An aspartate, set just after a proline in a loop, stands out at a mostly uncharged site on the TonB C-terminal domain-containing protein from Rhodothermales. The binder is a 112-residue nanobody.

Target, possibly one domain of the protein: MRPVLLALLFVPIVAAQTPSDPPPQADVEDDFWCYHEVQPDLVGGLAALQAAVAYPEDARAEGVEGQVIVQFLVEPDGSITEASVLRSPDERLSAAALHAVRQMTFTPGEQRGRPVVVRFAVPVTFRL

Starting nanobody: EVQLVESGGGLVQAGGSLRLSCVASGITISRFGFAWYRQPPGNERDWVATISPKKPNYADSVKGRFTVSRDNAKNTLYLQMNSLEPEDTATYYCWDVIRKIWGQGTLVTVSS

In silico complex, binder last:
């Protein structure tokens, strides 16, 4: 059902196979065997994100619109850590977007059938 | 090995309430995220609510009427549904976020 990513990583699984672990585990990338990389997916999709977004009243009153890009790590248990704003038109929208994203749950990314930490980013759109 | 079994569905009149249960086996529910979905007759499966260790999240169509909770001692998830409307008629499923396992579903019919 999902598209299979073309990244073929043959490196044997090293104990630290996540981007948030101690110094980058480049050894995750060097291997000879094929595996399927599964990307995280947002539980409830856009509906879940929209339901969690609270448009700041002062920003709404001023007609401030735009898109906030939030990046984060999706943990093996589907939770989110290290959420931060990459791009935003307004800091009030940034705060609202961070609050909404932190409430989200993702299906975890997978490597060789095992949940792994994955860096991910989503746009949070504020439109009147 | 991991199983989710929903129960508590049935026929209820509009304005009524119903509590669905989802009993989990093969996993401990306290540490993981789960979701409730529903499939109205002849339609696609729609997201209803997510329950995680942090804060529950609800679809706009059910916010304020439905509440998710868990009883860790019984390894059971709940969906409390109040102020039911005919549009809430659907088969309700619980879903394990990590293992992507669905329950078998329980039918809720809300009569006008």
């Amino acid at each position: 059902m999902r598209p299979v990513l073309l990244a073929l990583l043959f490196v044997p699984i090293v104990a630290a196979q996540t981007p948030s672990d101690p110094p980058p585990q480049a050894d995750v990338e060097d291997d000879f065997w094929c595996y399927h990389e599964v990307q995280p997916d947002l539980v409830g999709g856009l509906a879940a994100l929209q339901a969690a977004v609270a448009y700041p009243e002062d920003a709404r009153a001023e007609g401030v619109e735009g898109q906030v890009i939030v990046q984060f790590l999706v943990e093996p248990d589907g939770s989110i850590t290290e959420a931060s704003v990459l791009r935003s038109p307004d800091e009030r929208l940034s705060a609202a977007a961070l609050h909404a994203v932190r409430q989200m749950t993702f299906t975890p990314g997978e490597q060789r059938g095992r949940p792994v930490v994955v860096r991910f980013a989503v746009p949070v759109t504020f439109r009147l | 090995e991991v199983q989710l079994v929903e129960s508590g569905g049935g026929l209820v009149q509009a304005g009524g309430s119903l509590r669905l249960s989802c009993v989990a086996s093969g996993i401990t529910i306290s540490r993981f995220g789960f979701a409730w979905y529903r499939q109205p007759p002849g339609n696609e499966r729609d997201w209803v609510a997510t329950i995680s260790p942090k804060k529950p999240n609800y679809a706009d169509s059910v916010k304020g009427r439905f509440t998710v909770s868990r009883d860790n001692a019984k390894n059971t998830l709940y969906l409390q549904m109040n102020s039911l409307e005919p549009e809430d008629t659907a088969t309700y499923y619980c879903w394990d976020v990590i293992r992507k396992i669905w329950g078998q579903g329980t039918l809720v019919t809300v009569s006008s």

Numbering runs sequentially along each chain, without an antibody scheme. All structures and outcomes here are computed predictions, and no binding has been measured. Every change is made to the nanobody, and each design is compared with the parent, the best design so far.

Problem. In CDR2, N57 hydrogen-bonds to the backbone of target A48, while CDR3's I98 packs against target D77 and P108. What does N57E/I98L do?

Solution. Predicted affinity is far lower, and no reliable pose emerges. Glutamate cannot donate a side-chain hydrogen bond and leucine branches differently from isoleucine, so either could be responsible.

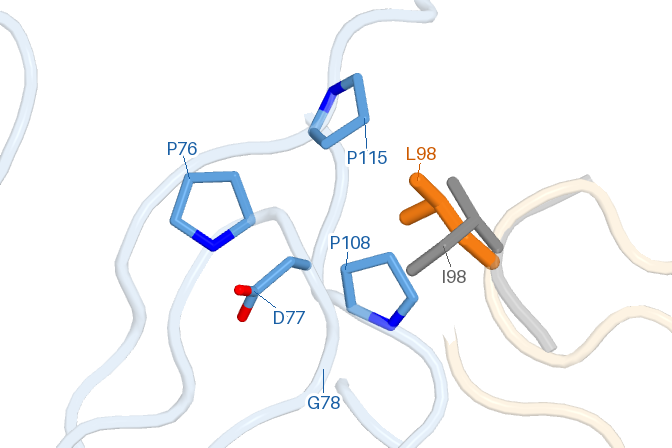
I98L overlaid on the parent's pose near target P76, D77 and P108, with the old side chain gray, the new one orange and target residues blue. Only one of the repeated predictions is pictured each time, with dashes for its possible hydrogen bonds; the text counts only contacts that most of the models share.

Problem. Arginine can donate hydrogen bonds. How does N57R fare in place of the asparagine bonded to target A48?

Solution. The modelled interface deteriorates sharply, leaving the nanobody's position uncertain. Arginine is probably too long for a position so near the target's helix.

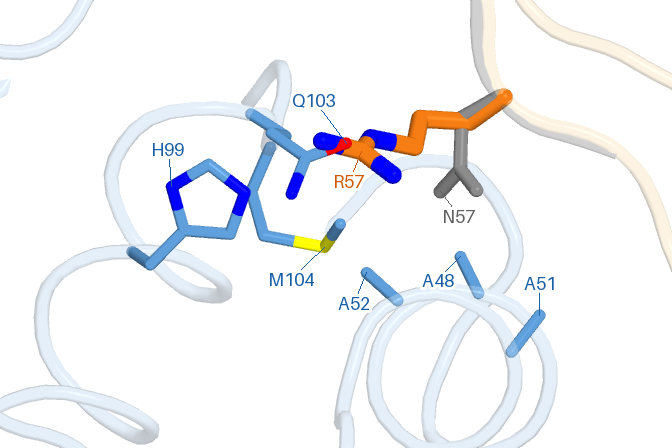
N57R overlaid on the parent's pose near target A48, A51 and Q103.

Problem. T50 of CDR2 rests against target T105. What follows from T50N?

Solution. Predicted affinity is much lower, without a dependable pose. Asparagine stays polar but lacks threonine's compact, branched shape, which may be what fits here.

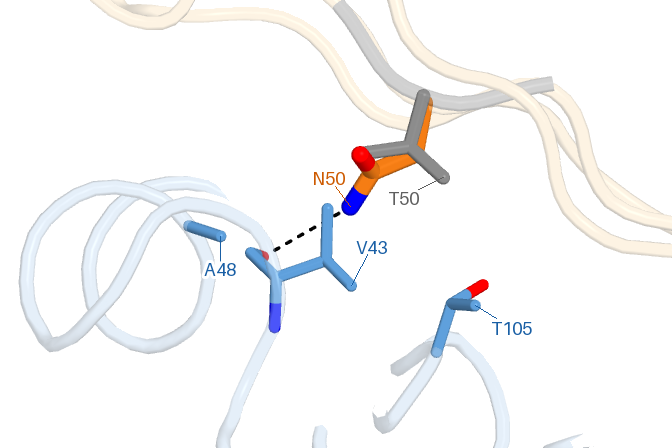
T50N beside target V43, A48 and T105.

Problem. W95 in CDR3 covers target V43 and T107. What is the effect of W95D?

Solution. The modelled interface deteriorates severely, and no convincing complex forms. A broad aromatic ring gives way to a small charged group, likely a poor partner for the methyl groups of valine and threonine.

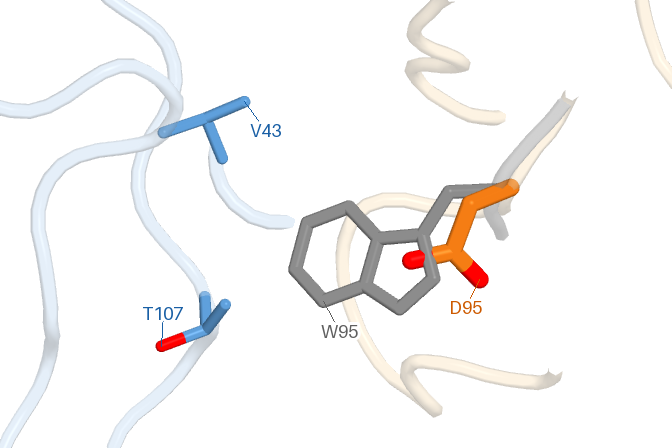
W95D overlaid on the parent's pose near target V43 and T107.

Problem. In CDR2, K55 grazes target Q103 and N57 bonds to the target's A48 backbone. How does K55M/N57K compare?

Solution. Predicted affinity is far lower and the pose is unresolved. Lysine at 57 may share arginine's excess length, though methionine's part cannot be separated out.

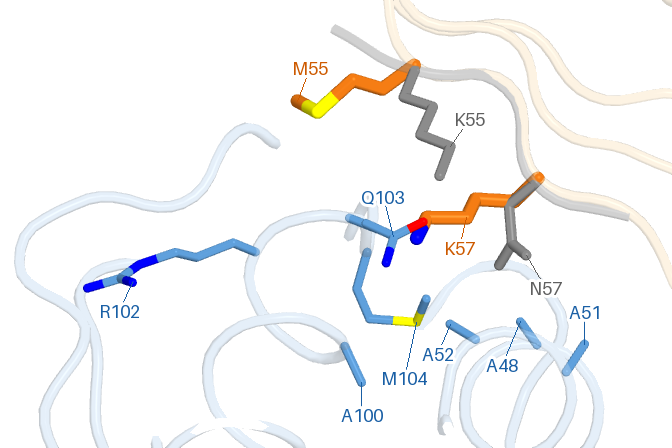
K55M/N57K overlaid on the parent's pose near target A48, A51 and Q103.

Problem. Y58 in CDR2 only brushes target A51. What happens with Y58L?

Solution. Predicted affinity is essentially unchanged, and the parent stays. Leucine makes the same glancing contact, suggesting that the ring contributes little.

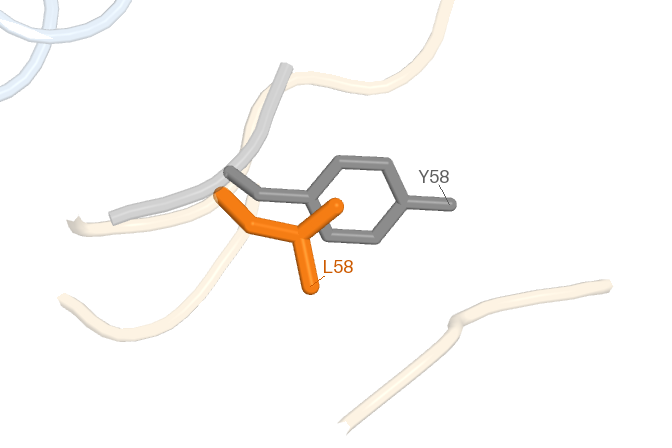
Y58L, with no target residue close enough to be drawn.

Problem. I98 lies against target P108 and the acidic D77. What does I98K bring?

Solution. The modelled interface deteriorates greatly, with no trustworthy placement. Lysine might seem a partner for D77, but its long, flexible chain probably replaces compact nonpolar packing poorly.

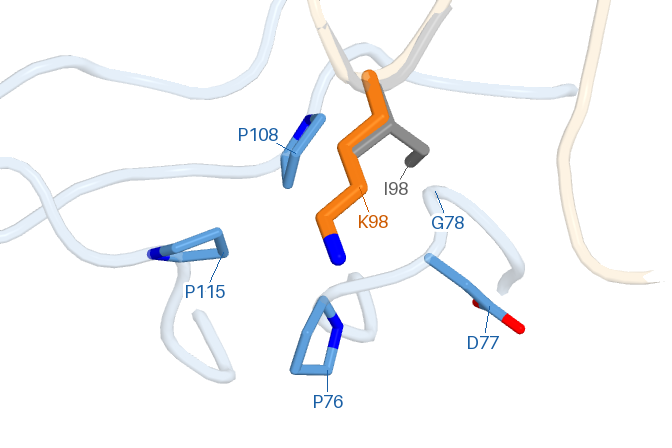
I98K beside target P76, D77 and P108.

Problem. N57D keeps the shape of the residue bonded to target A48. How does it fare?

Solution. Predicted affinity is much lower, and the pose becomes unreliable. Aspartate adds a charge and removes the amide donor, so chemistry appears to matter here as well as size.

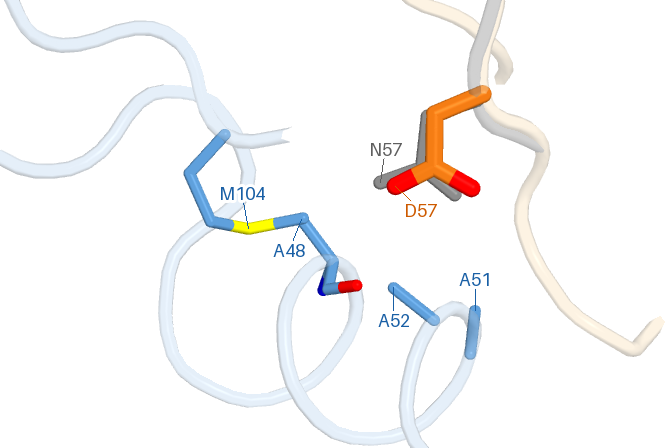
N57D overlaid on the parent's pose near target A48, A51 and M104.

Problem. T50 touches target T105, and CDR3's K100 packs on target T107 while forming a salt bridge with E110. What comes of T50I/K100Q?

Solution. The modelled interface deteriorates badly and yields no clear pose. Isoleucine adds bulk and removes a hydroxyl, while glutamine gives up the charge. Either could explain the loss.

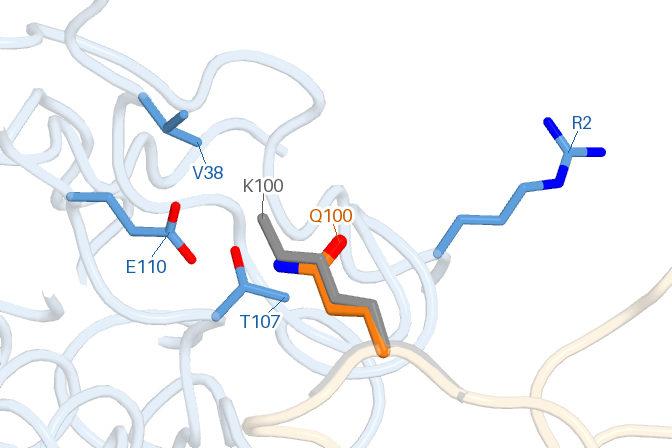
K100Q beside target V38, T107 and E110.

Problem. I98V removes one carbon from the side chain against target D77 and P108. What is the result?

Solution. Predicted affinity is higher, and this design becomes the parent. Valine keeps both contacts, so the list of partners does not explain the gain. A shorter branched side chain may simply sit more comfortably between the two target loops.

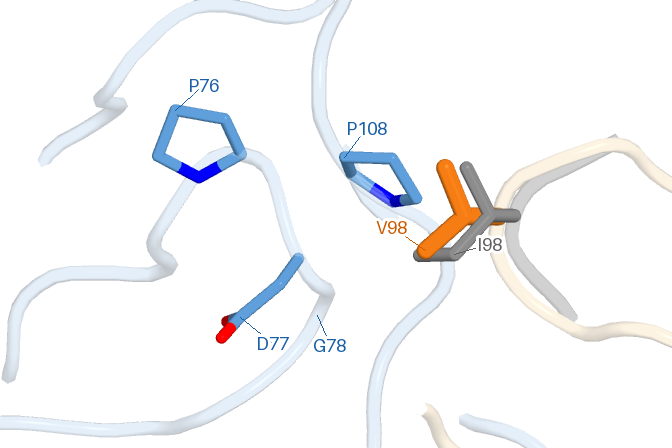
I98V beside target P76, D77 and P108.

Problem. T50M puts a flexible, nonpolar side chain where threonine meets target T105. How does the design respond?

Solution. Predicted affinity is far lower, with no settled pose. Polar and nonpolar replacements have now both fared poorly at 50. All are larger than threonine, which suggests limited room.

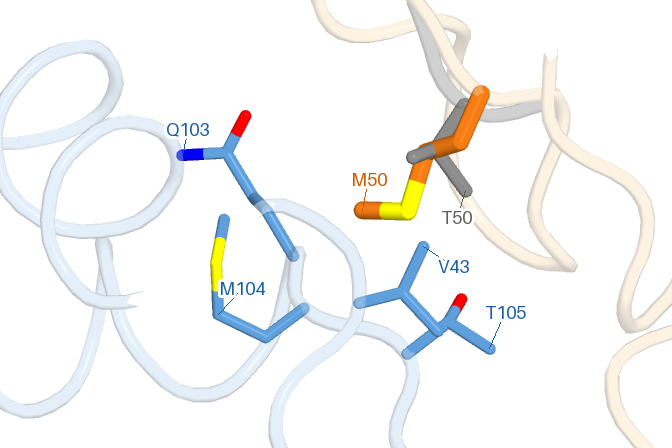
T50M beside target V43, M104 and T105.

Problem. In CDR2, P53 has no consistent target contact and K55 skims target Q103. What does P53L/K55N do?

Solution. The modelled interface improves, and both changes are carried forward. L53 lightly touches target D77, while N55 still skims Q103. Freeing the backbone from proline or removing a charge could help, but these faint contacts cannot apportion the credit.

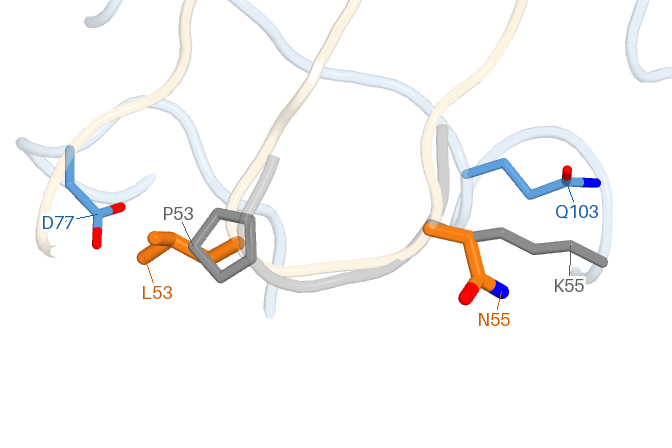
P53L/K55N beside target D77 and Q103.

Problem. In CDR3, V97 packs on target V43, T105 and T107, and V98 on D77 and P108. What happens when V97M/V98F enlarges both?

Solution. Predicted affinity is lower. M97 loses T107, while F98 leaves D77 and lies against P108, E110, R114 and P115. Elsewhere, binder L53 gains packing and a backbone hydrogen bond with D77, and binder K54 meets target S79. The added bulk may shift the nanobody, and the extra contacts do not compensate.

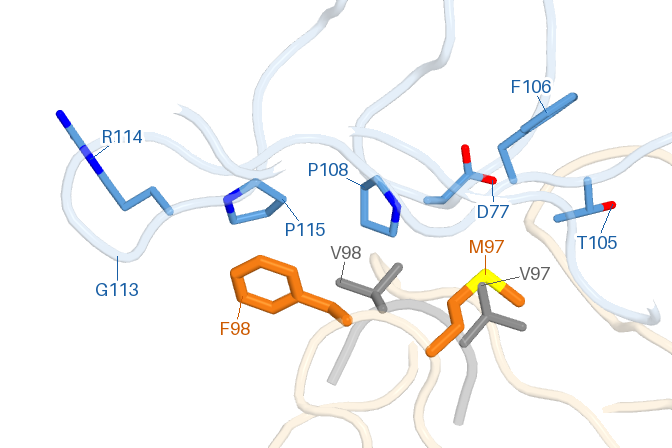
V97M/V98F beside target D77, T105, P108 and P115.

Problem. R31 in CDR1 grazes target D77. K100 packs on target T107, though this parent lacks the E110 salt bridge. How does R31A/K100H fare?

Solution. The modelled interface deteriorates markedly. Both positions keep their contacts, and binder N57 regains a bond to the A48 backbone that the parent had lost, so contacts do not explain the result. Removing two positive charges near acidic target residues is a possible cause.

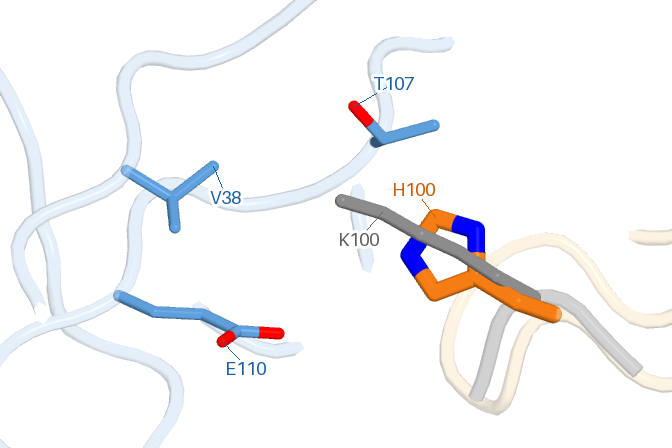
K100H beside target V38, T107 and E110.

Problem. G33 in CDR1 makes only a faint contact with target D77. What follows from G33S?

Solution. Predicted affinity is higher, giving a new parent. S33 brushes target T105, and binder N57 gains a hydrogen bond to the backbone of target Q103. Serine is less flexible than glycine and may steady the neighbouring loops, helping indirectly.

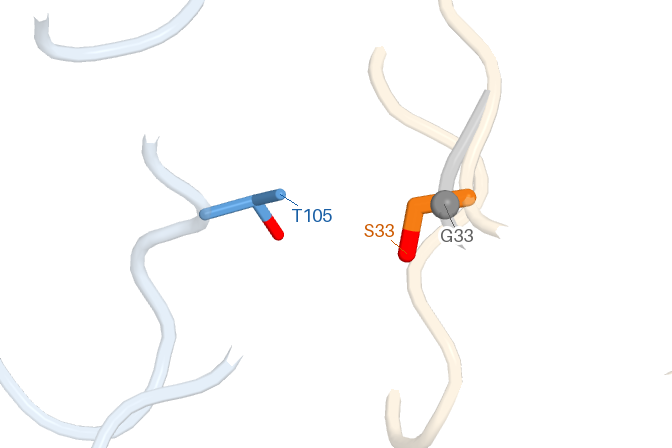
G33S beside target T105.

Problem. L53 now packs on target D77, and V97 on V43, T105 and T107. What is the effect of L53I/V97I?

Solution. The modelled interface deteriorates. Both isoleucines keep those partners, but binder N57 loses its bond to Q103. Altered branching at 53 or the extra carbon at 97 may nudge CDR2 out of position.

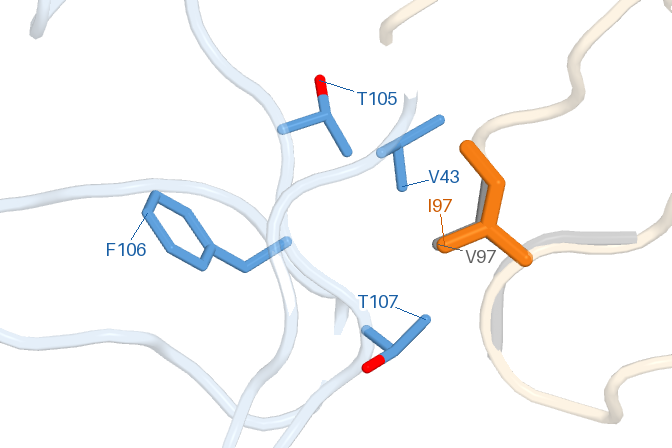
V97I beside target V43, T105 and T107.

Problem. S33 brushes target T105, and V98 packs against D77 and P108. How does S33T/V98A compare?

Solution. Predicted affinity is much lower. T33 packs more fully on T105, but A98 loses P108 and binder V97 loses T107. Alanine may be too small to hold CDR3 in place, or threonine may push the surfaces apart.

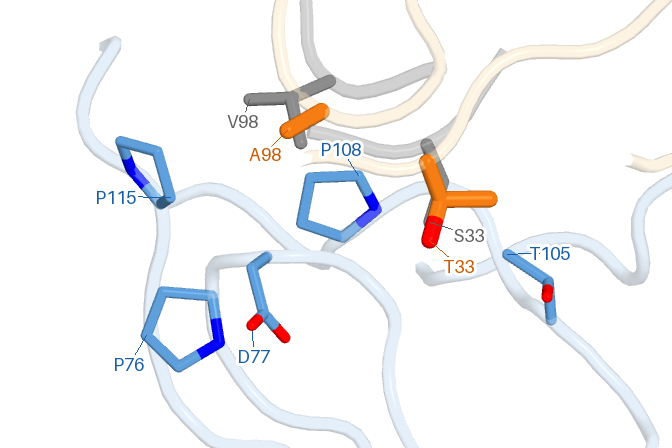
S33T/V98A beside target D77, T105 and P108.

Problem. V97 sits among target V43, T105 and T107. What does V97Y do there?

Solution. The modelled interface deteriorates steeply, and no credible pose remains. Tyrosine probably overfills the space, consistent with the setbacks in designs carrying methionine or isoleucine here.

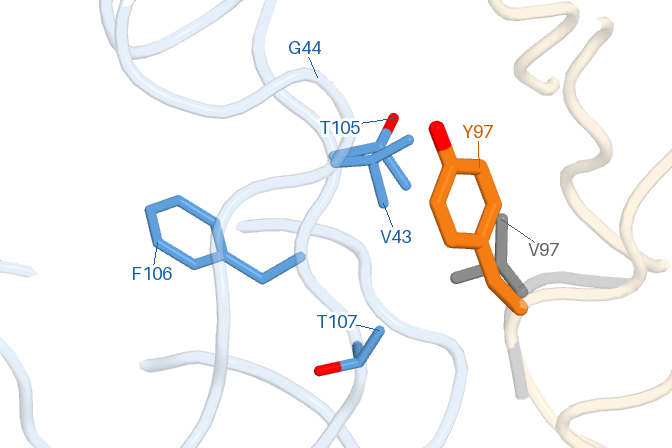
V97Y overlaid on the parent's pose near target V43, T105 and T107.

Problem. N55 has no lasting target contact in this parent. What comes of N55H?

Solution. Predicted affinity holds about level, and the parent is kept. Histidine makes no lasting contact either, so this position probably lies at the interface's edge.

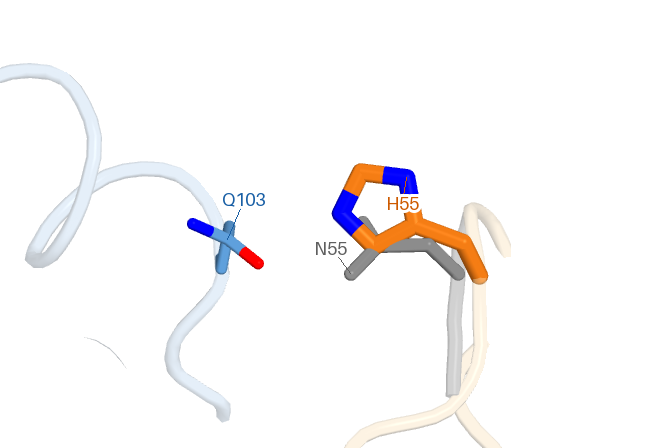
N55H near target Q103.

The best design overall carries G33S/P53L/K55N/I98V. Its modelled interface is confidently placed and much improved over the start.

Final nanobody: EVQLVESGGGLVQAGGSLRLSCVASGITISRFSFAWYRQPPGNERDWVATISLKNPNYADSVKGRFTVSRDNAKNTLYLQMNSLEPEDTATYYCWDVVRKIWGQGTLVTVSS

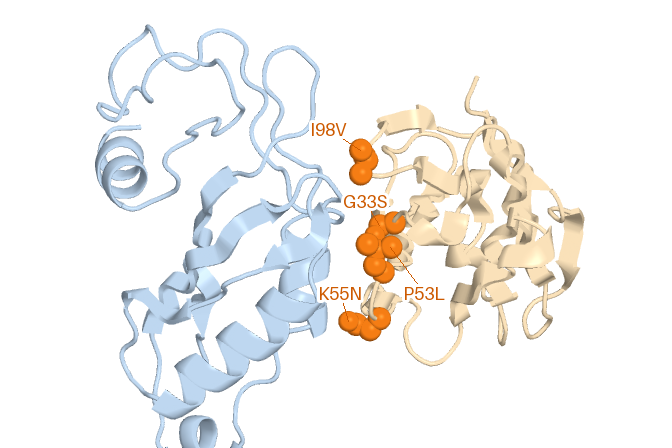
The final complex, with the target pale blue, the binder pale orange and side chains that differ from the start as orange spheres.

The predictions favor closely fitted CDR3 packing on this target. Binder W95 spreads over target V43 and T107, V97 fits among V43, T105 and T107, and V98 meets D77 and P108. At 98, valine does better than isoleucine, while designs with alanine or phenylalanine lose ground, although each carries a second change.

Around that core, the models favor a neutral amide at binder 57 for bonding to the target backbone, threonine at 50, and serine over glycine at 33. L53 against target D77 and K100 against T107 belong to the best design, but neither is tested alone. The framework also contributes, through residues never varied: Y37 and K63 bond to the backbones of target G44 and A51, W47 packs on G44, A47 and A48, and D60 rests on A51.

The predictions argue against charge at binder 57, 95 or 98, and against extra bulk at 50 or 97. Positions 55 and 58 tolerate the single changes tried, whereas the core appears to need side chains of just the right size.